# Nanobody against a bacterial cupin domain: what each mutation does at the interface

Target, (S)-ureidoglycine aminohydrolase cupin domain-containing protein (Bacteria): MNISSIIPIGREGRTAFVPPLDSYQILSDSWIEQEFHSLRTRSSQVTVGYWTGEPGRVRIEPWPYTEVCVIKAGRVAVVDSDGRQREFGPGDSFIVPKGFVGEWVTLEPAAKVFIAVE

Starting nanobody: QVQLVESGGGLVQAGGSLRLSCAASGSISSKDVMGWYRQAPGKQRELVAAINGRGSAVYADSVKGRFTISRDNAKNTVYLQMNSLKPGDTAVYYCNLQQRVRAGFEAYWGQGTQVTVSS

Structure prediction before any mutation:
Amino acid sequence: MNISSIIPIGREGRTAFVPPLDSYQILSDSWIEQEFHSLRTRSSQVTVGYWTGEPGRVRIEPWPYTEVCVIKAGRVAVVDSDGRQREFGPGDSFIVPKGFVGEWVTLEPAAKVFIAVE
Amino acid sequence: QVQLVESGGGLVQAGGSLRLSCAASGSISSKDVMGWYRQAPGKQRELVAAINGRGSAVYADSVKGRFTISRDNAKNTVYLQMNSLKPGDTAVYYCNLQQRVRAGFEAYWGQGTQVTVSS
Repeated sequence: MNISSIIPIGREGRTAFVPPLDSYQILSDSWIEQEFHSLRTRSSQVTVGYWTGEPGRVRIEPWPYTEVCVIKAGRVAVVDSDGRQREFGPGDSFIVPKGFVGEWVTLEPAAKVFIAVE
Repeated sequence: QVQLVESGGGLVQAGGSLRLSCAASGSISSKDVMGWYRQAPGKQRELVAAINGRGSAVYADSVKGRFTISRDNAKNTVYLQMNSLKPGDTAVYYCNLQQRVRAGFEAYWGQGTQVTVSS
């Protein structure tokens, strides 16, 4: 196994996909996002990729997997069921655990690296 | 399982219009994402347009302002209106449907329909 087995994470050279809405409740006028996958296991237990989104707000009840997020651009917030929030910007990293009930807010055009683990 | 049947491809002169249709059948949901991809010879398949279950659409930069995606959830059908066609739009166009499965999704593809734009 050599250097060609190393997989960069990013959008360059990758097909854009729009993720399905399964547990999403869109709270803004629209919801626009794309994913670019670097790794997806055959059983879809793990997905690693790059995400872009436009300003908007969704409620997720619950997060269907644990998600590691590394913000590359823009600003986002996560809001719990009590209305408490945390905001994240470029260079910040955080985990949304599977089962979390709350909102994802894209505050400005944003991008992240993500790892979704069931 | 999901089956996708495309129609509406063909030969058209530059500047012309075509409308593609794709009917989905099987285990499908209004929350699924439907879309169109295209592949020209020797190139990777690329996203043309996709629309989520709430009507929000994403377009490739090369088709913005010329192509419009729409869906009819009652008929499980997605449409692509292609206006101001250019020879560079020549490709096989594939219907796509994506369903959330665990931490990823499962993708289904149609057989493809040829679009050829002559100068």

Both chains are numbered sequentially as shown. Nobody has measured binding here: the structures and the effects described are all output from a structure prediction model.

The site on the target has three parts. The first is a greasy loop, Phe17 to Leu21, rich in proline and ending at the acidic Asp22. Next to it are strand residues, including His37 and Arg40. On the far side lies an edge running from Ser43 to Thr47, close to Tyr65, Ala116 and Glu118.

In the starting nanobody, CDR1 and CDR2 cover the greasy loop with small and medium side chains such as Val33 and Ala50. CDR3 spans the rest: Phe105 sits on Phe17, Pro20 and His37, Ala103 pairs with the Ser44 edge, and Arg102 forms a salt bridge with Glu118. This nanobody is the first parent, and each mutant is compared with the parent of the moment.

## 1. Lysine 31 to tyrosine

Lys31, in CDR1, only grazes the target's Pro20, Leu21 and Asp22. The mutant is predicted to impair binding. Tyr31 does make new contacts, packing on Leu21 and Asp22 and forming a backbone hydrogen bond with Leu21. At the other edge, though, Arg102 loses Ser44 and Gln45, and Ala103 loses its backbone bond with Ser44. The mutation also removes a positive charge near Asp22, which may contribute. The parent stays.

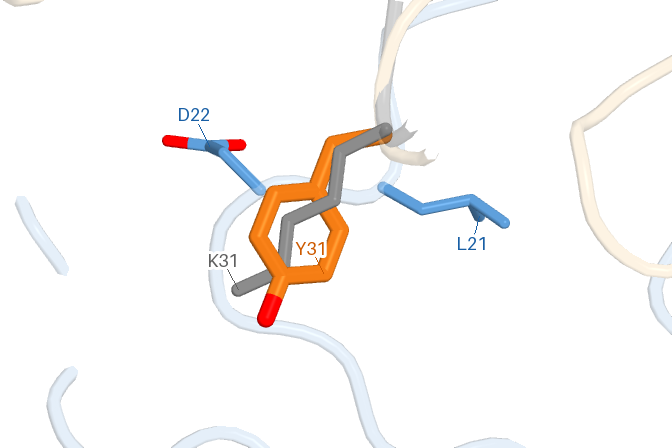
Lysine 31 to tyrosine near the target's Leu21 and Asp22, with the old side chain gray, the new one orange and the target's residues blue. Here and below, any dashes link polar atoms that lie close in one sampled model; only those that persist from model to model count as bonds in the text.

## 2. Arginine 100 to proline

Arg100, in CDR3, lies against the target's Pro20 and Asp22. Predicted affinity falls sharply with proline here, and the model no longer places the binder with any confidence, so there are no new contacts to read. Proline is rigid and uncharged, so it probably cannot replace a long, positive side chain beside an aspartate. The parent is unchanged.

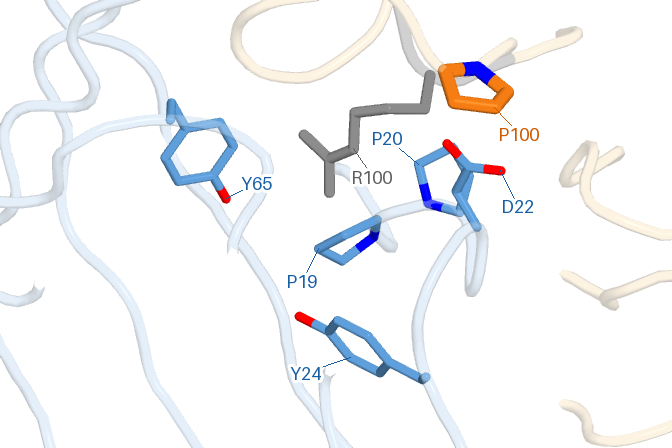
Arginine 100 to proline, with the target's Pro20, Asp22 and Tyr65 among the residues drawn.

## 3. Asparagine 52 to threonine, serine 56 to arginine, alanine 107 to proline

In CDR2, Asn52 packs on the target's Leu21, and the Ser56 side chain hydrogen-bonds to the backbone of Trp31. Ala107, late in CDR3, has no steady contact. The triple mutant underperforms the parent in silico. Thr52 hardly meets Leu21, and Arg56 swaps the Trp31 bond for packing on Ile26 and Ser30. Pro107 gains Phe17 and Arg40, while Arg100 loses Asp22. The lost hydrogen bond may matter, but the three mutations cannot be separated. The parent stays.

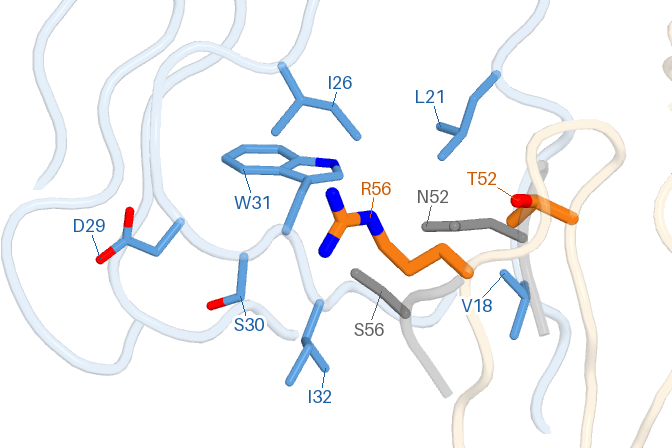
Serine 56 to arginine and asparagine 52 to threonine, near the target's Leu21, Ile26, Ser30 and Trp31.

## 4. Alanine 103 to leucine

Ala103, in CDR3, is bonded through its backbone to the target's Ser44 and Thr47, and its small side chain nestles against Gln45, Tyr65, Ala116 and Val117. Leucine is expected to reduce affinity by a large margin. Leu103 keeps only glancing contacts, both backbone bonds disappear, and neighboring Arg102 lets go of Ser44, Gln45 and Glu118. The likeliest reason is size: leucine is too bulky for this tight spot. The parent carries on.

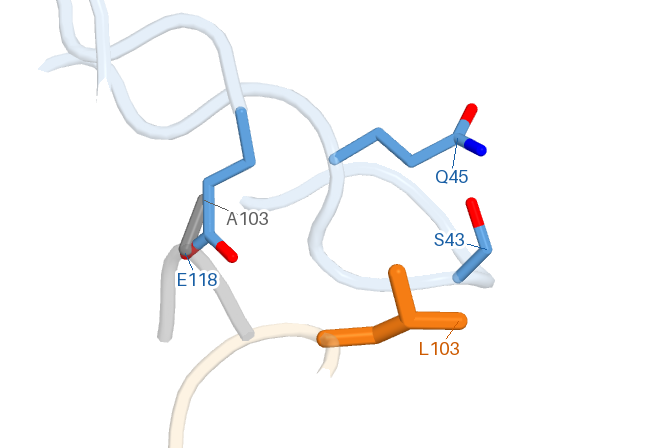
Alanine 103 to leucine, with the old binder laid onto the new pose, near the target's Ser43, Gln45 and Glu118.

## 5. Alanine 50 to methionine

Ala50, in CDR2, packs on the target's Val18. In the model, methionine impairs binding badly, and the complex has no reliable arrangement to interpret. Methionine is hydrophobic too, so polarity is not the issue. Its much longer side chain probably doesn't fit where alanine sits close to the loop. The parent is kept.

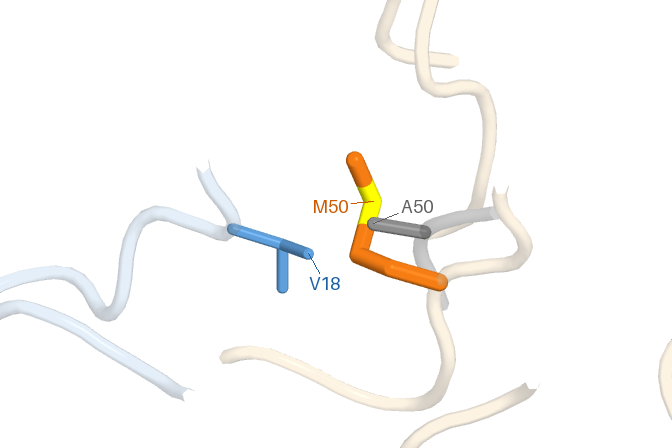
Alanine 50 to methionine beside the target's Val18.

## 6. Asparagine 52 to isoleucine

Asn52 rests on the target's Leu21, so a greasy residue looks plausible here. Even so, predicted affinity falls. Ile52 holds Leu21 and adds Val18, and the Gln98 side chain gains a hydrogen bond to the backbone of Val18. No contact is listed as lost, so the interface doesn't explain the result. The parent remains.

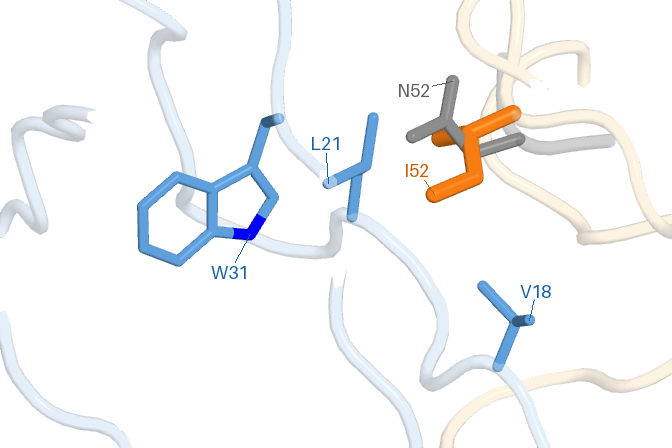
Asparagine 52 to isoleucine near the target's Val18, Leu21 and Trp31.

## 7. Valine 101 to isoleucine, arginine 102 to glycine, alanine 103 to proline

These are three neighbors in CDR3. Val101 brushes the target's Ser44, Arg102 packs on Ser44, Gln45 and Glu118 and bridges to Glu118, and Ala103 holds the backbone bonds to Ser44 and Thr47. This mutant is predicted to bind less well than the parent. Ile101 has no steady contact, and Gly102 only skims Tyr65 and Glu118. Pro103 still packs on Gln45, Tyr65 and Ala116, but without the backbone bonds. Losing the charge opposite Glu118 is a probable cost, though the set doesn't show which change matters most. The parent stays.

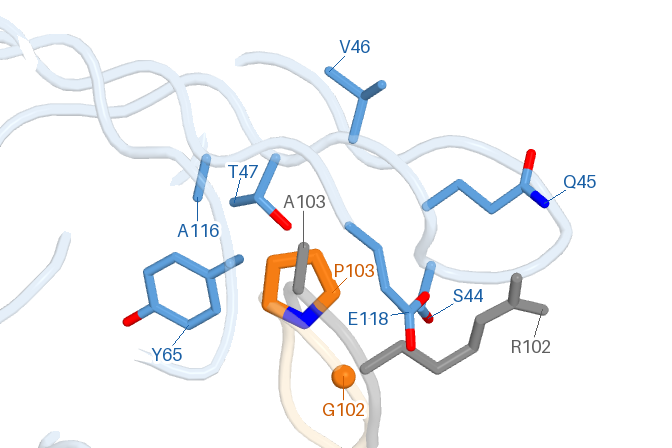
Alanine 103 to proline and arginine 102 to glycine, near the target's Ser44, Thr47, Tyr65 and Glu118.

## 8. Glycine 53 to asparagine, phenylalanine 105 to leucine, alanine 107 to proline

Gly53, in CDR2, barely meets the target's Leu21. Phe105 covers Phe17, Pro20 and His37 and has a backbone bond to Arg40, while Ala107 has no steady contact. This triple mutant outperforms the parent in silico and becomes the new parent. Leu105 now sits on Pro19 and His37, Asn53 still barely touches Leu21, and Pro107 touches nothing steadily. Glu106 gains a salt bridge with Arg40, and Arg100 moves from Pro20 to Tyr65. Arg102 loses its bridge to Glu118. The new pairing of opposite charges may help, but credit can't be divided among the three mutations.

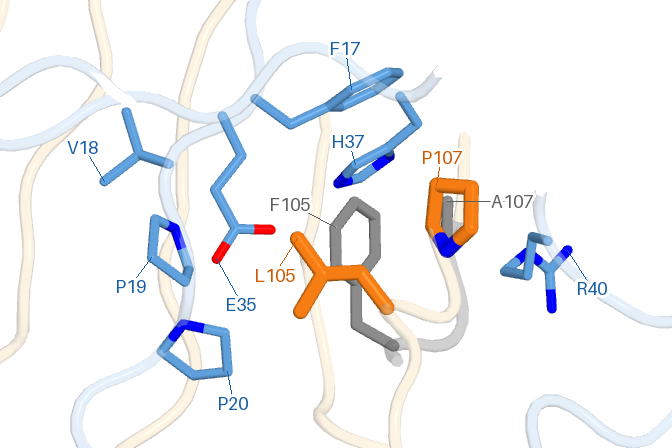
Phenylalanine 105 to leucine and alanine 107 to proline, near the target's Phe17, Pro19, His37 and Arg40.

## 9. Arginine 100 to lysine, valine 101 to leucine, glutamate 106 to proline

In the new parent, Arg100 packs on the target's Tyr65, Val101 grazes Ser44 and Glu106 bridges to Arg40. The mutant is expected to reduce affinity. The whole pose shifts: Lys100 barely reaches Pro20 and Asp22, Leu101 packs on Pro19, Pro20 and Tyr65, and Pro106 has no steady contact. Arg102 also loses Ser43 and Ser44. Proline cannot pair with Arg40, a plausible part of the loss, but the mutations aren't isolated. The parent holds.

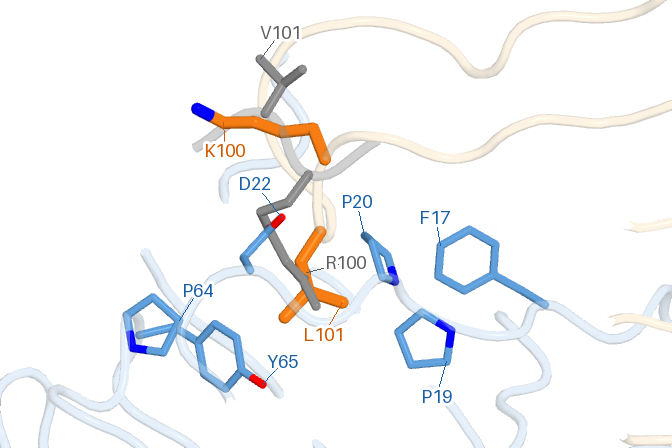
Valine 101 to leucine and arginine 100 to lysine, with the old binder laid onto the new pose, near the target's Pro19, Pro20, Asp22 and Tyr65.

## 10. Glutamate 106 to aspartate

Glu106 forms its salt bridge with the target's Arg40. Aspartate has the same charge on a shorter side chain, yet predicted affinity falls. The bridge itself survives. Ala103 gains Val46 but loses Tyr65, which Arg100 also loses, and Ser56 no longer packs on Trp31. Perhaps the shorter acid changes how the loop settles; the contacts hint at this without proving it. The parent is retained.

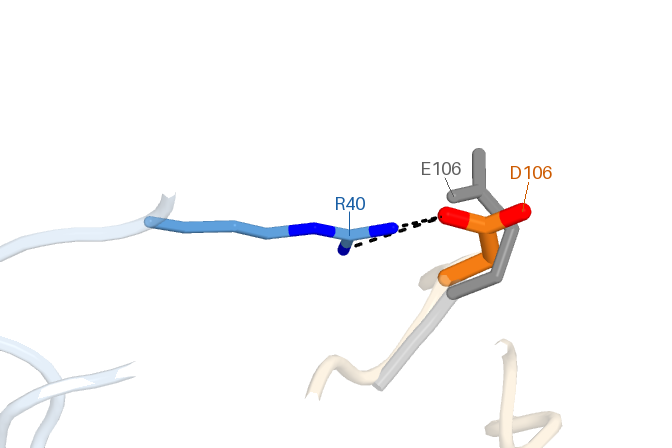
Glutamate 106 to aspartate beside the target's Arg40.

## 11. Asparagine 53 to glycine, serine 56 to arginine, leucine 105 to phenylalanine

Asn53 barely touches the target's Leu21, Ser56 bonds to the Trp31 backbone and packs on that residue, and Leu105 sits on Pro19 and His37. Together, the three mutations are predicted to impair binding severely. The model finds no trustworthy pose, so no new contacts can be described. A bulky aromatic at 105 or a long charged chain at 56 could each be responsible. The parent stays.

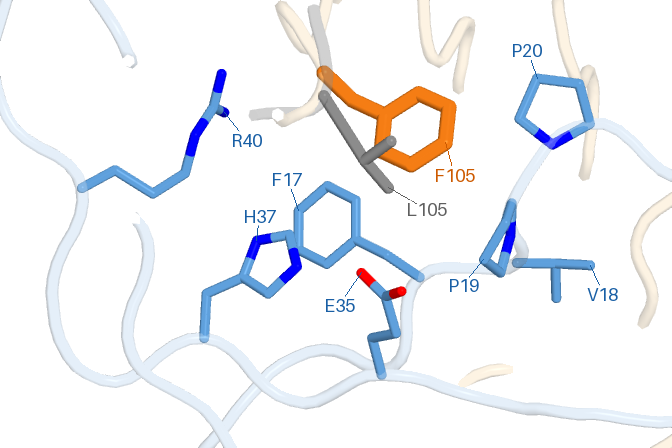
Leucine 105 to phenylalanine near the target's Phe17, Pro19, Pro20 and His37.

## 12. Lysine 31 to asparagine, arginine 100 to tyrosine, leucine 105 to asparagine

The Lys31 side chain hydrogen-bonds to the backbone of the target's Asp22, Arg100 packs on Tyr65, and Leu105 on Pro19 and His37. The mutant underperforms by a wide margin in silico. Asn31 bonds well with Leu21 and Asp22, and Tyr100 packs on Asp22 and Pro64, but Asn105 has no steady contact. Arg102 loses Ser43 and Ser44, and Ala103 its bond with Ser44. Polar asparagine probably suits the greasy spot at 105 poorly, though the others may share the blame. The parent is unchanged.

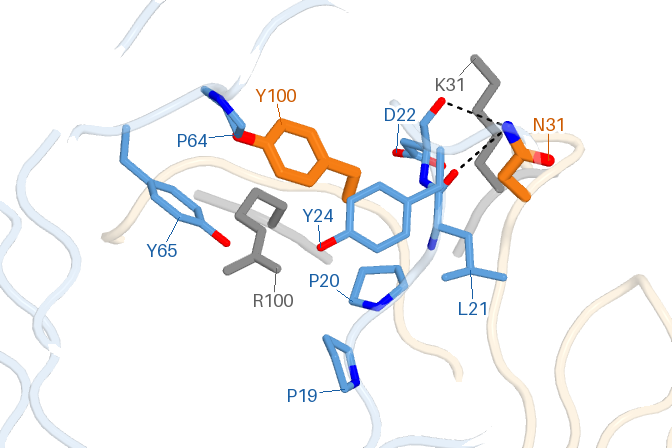
Lysine 31 to asparagine and arginine 100 to tyrosine, near the target's Leu21, Asp22, Pro64 and Tyr65.

## 13. Alanine 103 to serine

Ala103 still has its backbone bonds to the target's Ser44 and Thr47 and packs on Tyr65, Ala116 and Val117. Serine is nearly the same size, but a large drop in affinity is predicted. Ser103 has no steady contact, Arg102 loses Ser43 and Ser44, and Val58 loses Gln34. Serine's polarity is a likely problem against the hydrophobic Ala116 and Val117. The parent remains.

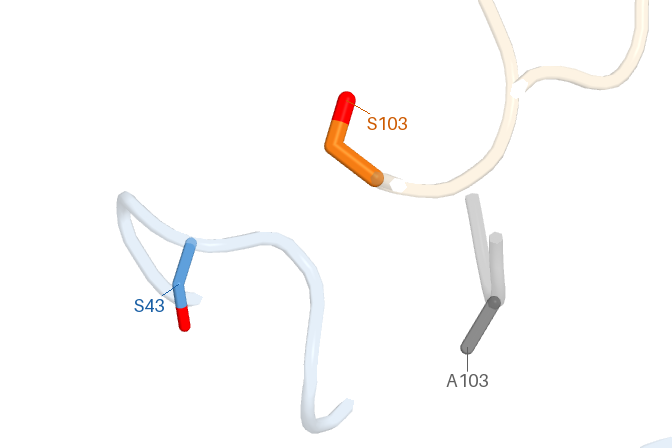
Alanine 103 to serine, with the old binder laid onto the new pose, near the target's Ser43.

## 14. Lysine 31 to isoleucine, asparagine 53 to serine, valine 58 to isoleucine

Lys31 holds the target's Asp22, Asn53 hardly touches Leu21, and Val58, in CDR2, packs on Val18, Ile32 and Gln34. The mutant is expected to reduce affinity greatly, and its pose is too uncertain to read. Isoleucine at 31 gives up the positive charge beside Asp22, one possible cause among three mutations. The parent stays.

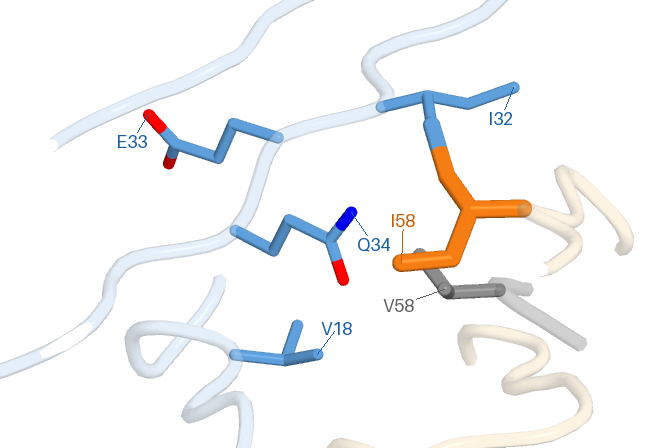
Valine 58 to isoleucine near the target's Val18, Ile32 and Gln34.

## 15. Lysine 31 to arginine, arginine 100 to lysine, glutamate 106 to methionine

Lys31 contacts the target's Asp22, Arg100 packs on Tyr65, and Glu106 bridges to Arg40. Predicted affinity drops heavily. Arg31 gains bonds to Leu21, Asp22 and Tyr24, and Lys100 packs on Asp22, but Met106 has no steady contact and Arg102 loses Ser43, Ser44 and Glu118. Uncharged methionine cannot pair with Arg40, probably part of the cost. The parent carries on.

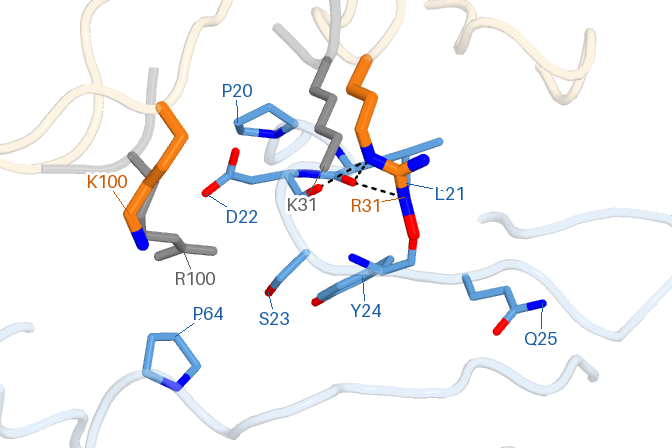
Lysine 31 to arginine and arginine 100 to lysine, near the target's Leu21, Asp22, Tyr24 and Pro64.

## 16. Leucine 105 to isoleucine

Leu105 packs on the target's Pro19 and His37. Isoleucine is predicted to improve binding, and this mutant becomes the new parent. Ile105 keeps both contacts, adds Pro20 and makes a backbone hydrogen bond to Arg40. Arg100 regains Pro20 and Arg102 regains Gln45, while Asn52 loses Leu21. With size and greasiness equal, the different branching probably fits the proline surface better.

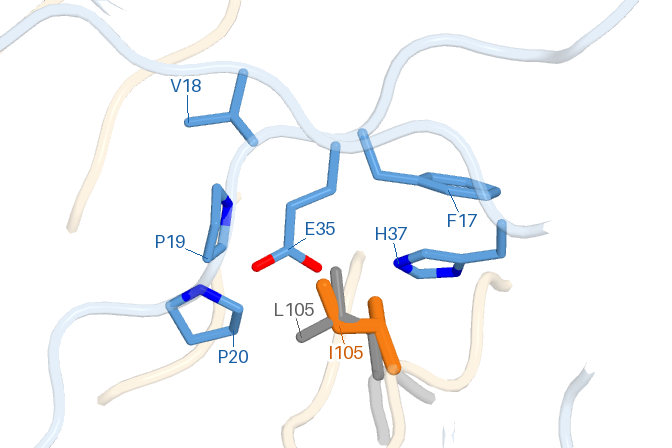
Leucine 105 to isoleucine near the target's Pro19, Pro20 and His37.

## 17. Valine 58 to alanine, glycine 104 to aspartate, isoleucine 105 to proline

Val58 now only brushes the target's Ile32 and Gln34, Gly104 skims Arg40, Ser44 and Thr47, and Ile105 packs on Pro19, Pro20 and His37. The mutant is predicted to bind far more weakly, with no dependable pose. Proline offers less greasy surface than isoleucine at 105, a likely contributor, but the mutations were made together. The parent stays.

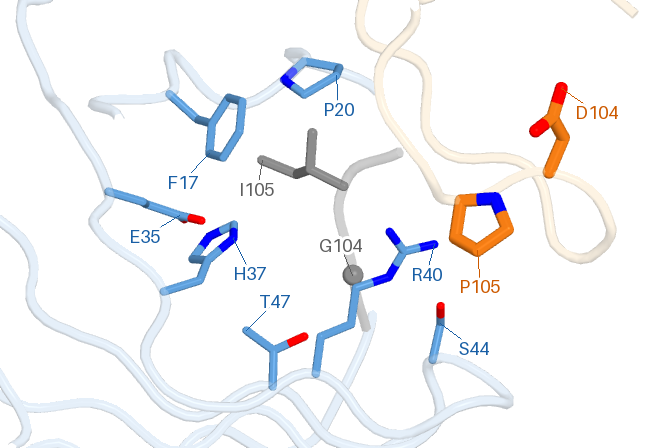
Isoleucine 105 to proline and glycine 104 to aspartate, with the mutant laid onto the earlier design's pose, near the target's Pro20, His37, Arg40 and Ser44.

## 18. Alanine 50 to valine, arginine 54 to glycine, valine 101 to alanine

Ala50 packs on the target's Val18, the Arg54 side chain bonds to the backbone of Tyr24, and Val101 packs on Ser44. Predicted affinity is essentially unchanged, so the parent is kept. Val50 still packs on Val18, while Gly54 and Ala101 make only light contacts. Asn52 regains Leu21, but Glu106 no longer packs on Arg40. Small gains and losses may cancel out.

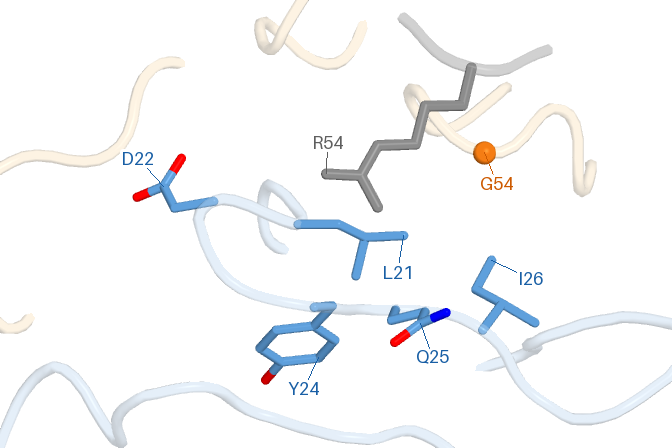
Arginine 54 to glycine near the target's Leu21, Tyr24 and Ile26.

## The best design

The best design is the parent from mutant 16, carrying asparagine 53, isoleucine 105 and proline 107. Its predicted affinity is far above that of the starting nanobody, and its modelled pose is confident.

Final nanobody: QVQLVESGGGLVQAGGSLRLSCAASGSISSKDVMGWYRQAPGKQRELVAAINNRGSAVYADSVKGRFTISRDNAKNTVYLQMNSLKPGDTAVYYCNLQQRVRAGIEPYWGQGTQVTVSS

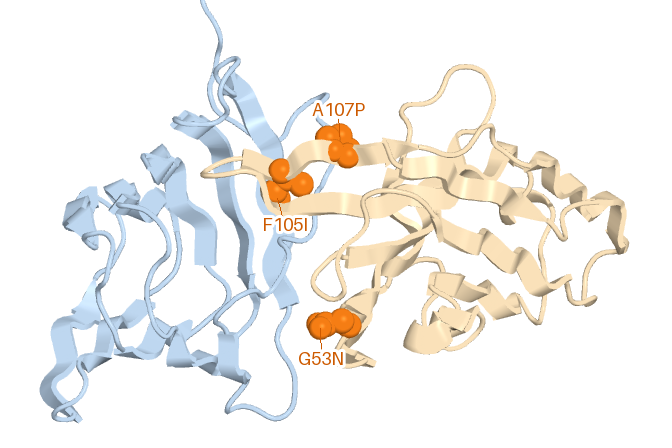
The whole final complex, with the target pale blue, the binder pale orange, and the side chains that differ from the start shown as orange spheres.

## What this target wants from a binder

The predictions favor a CDR3 that carries most of the interface. Position 103 wants alanine: leucine and serine each cost a great deal alone, and proline appears only in a weaker triple mutant. Small and nonpolar fits all three results. Position 105, facing Pro19, Pro20 and His37, favors a branched aliphatic side chain. Isoleucine beats leucine directly, while phenylalanine, asparagine and proline appear only in weaker combinations.

Charge matters around this core. Glutamate at 106 is favored opposite Arg40, and even aspartate is predicted to be worse. Arginine is the safest choice at 100, where proline alone is very costly; lysine and tyrosine were tried only in combinations. Arginine at 102 suits Glu118, though its one replacement came with other mutations.

In CDR1 and CDR2, keep lysine 31 near Asp22, asparagine 52 near Leu21 and a small residue at 50. Methionine is strongly disfavored at 50, while valine is tolerated in a neutral triple mutant. Arginine at 56 appears only in weaker combinations. The benefit of asparagine 53 and proline 107 is unproven, since they arrived together with a change at 105.

Above all, avoid bulk or polarity at 103, and don't judge a mutation by its local contacts alone: several mutants gain contacts near Leu21 and Asp22 while losing the Ser43 to Ser44 edge, and are predicted to bind less well.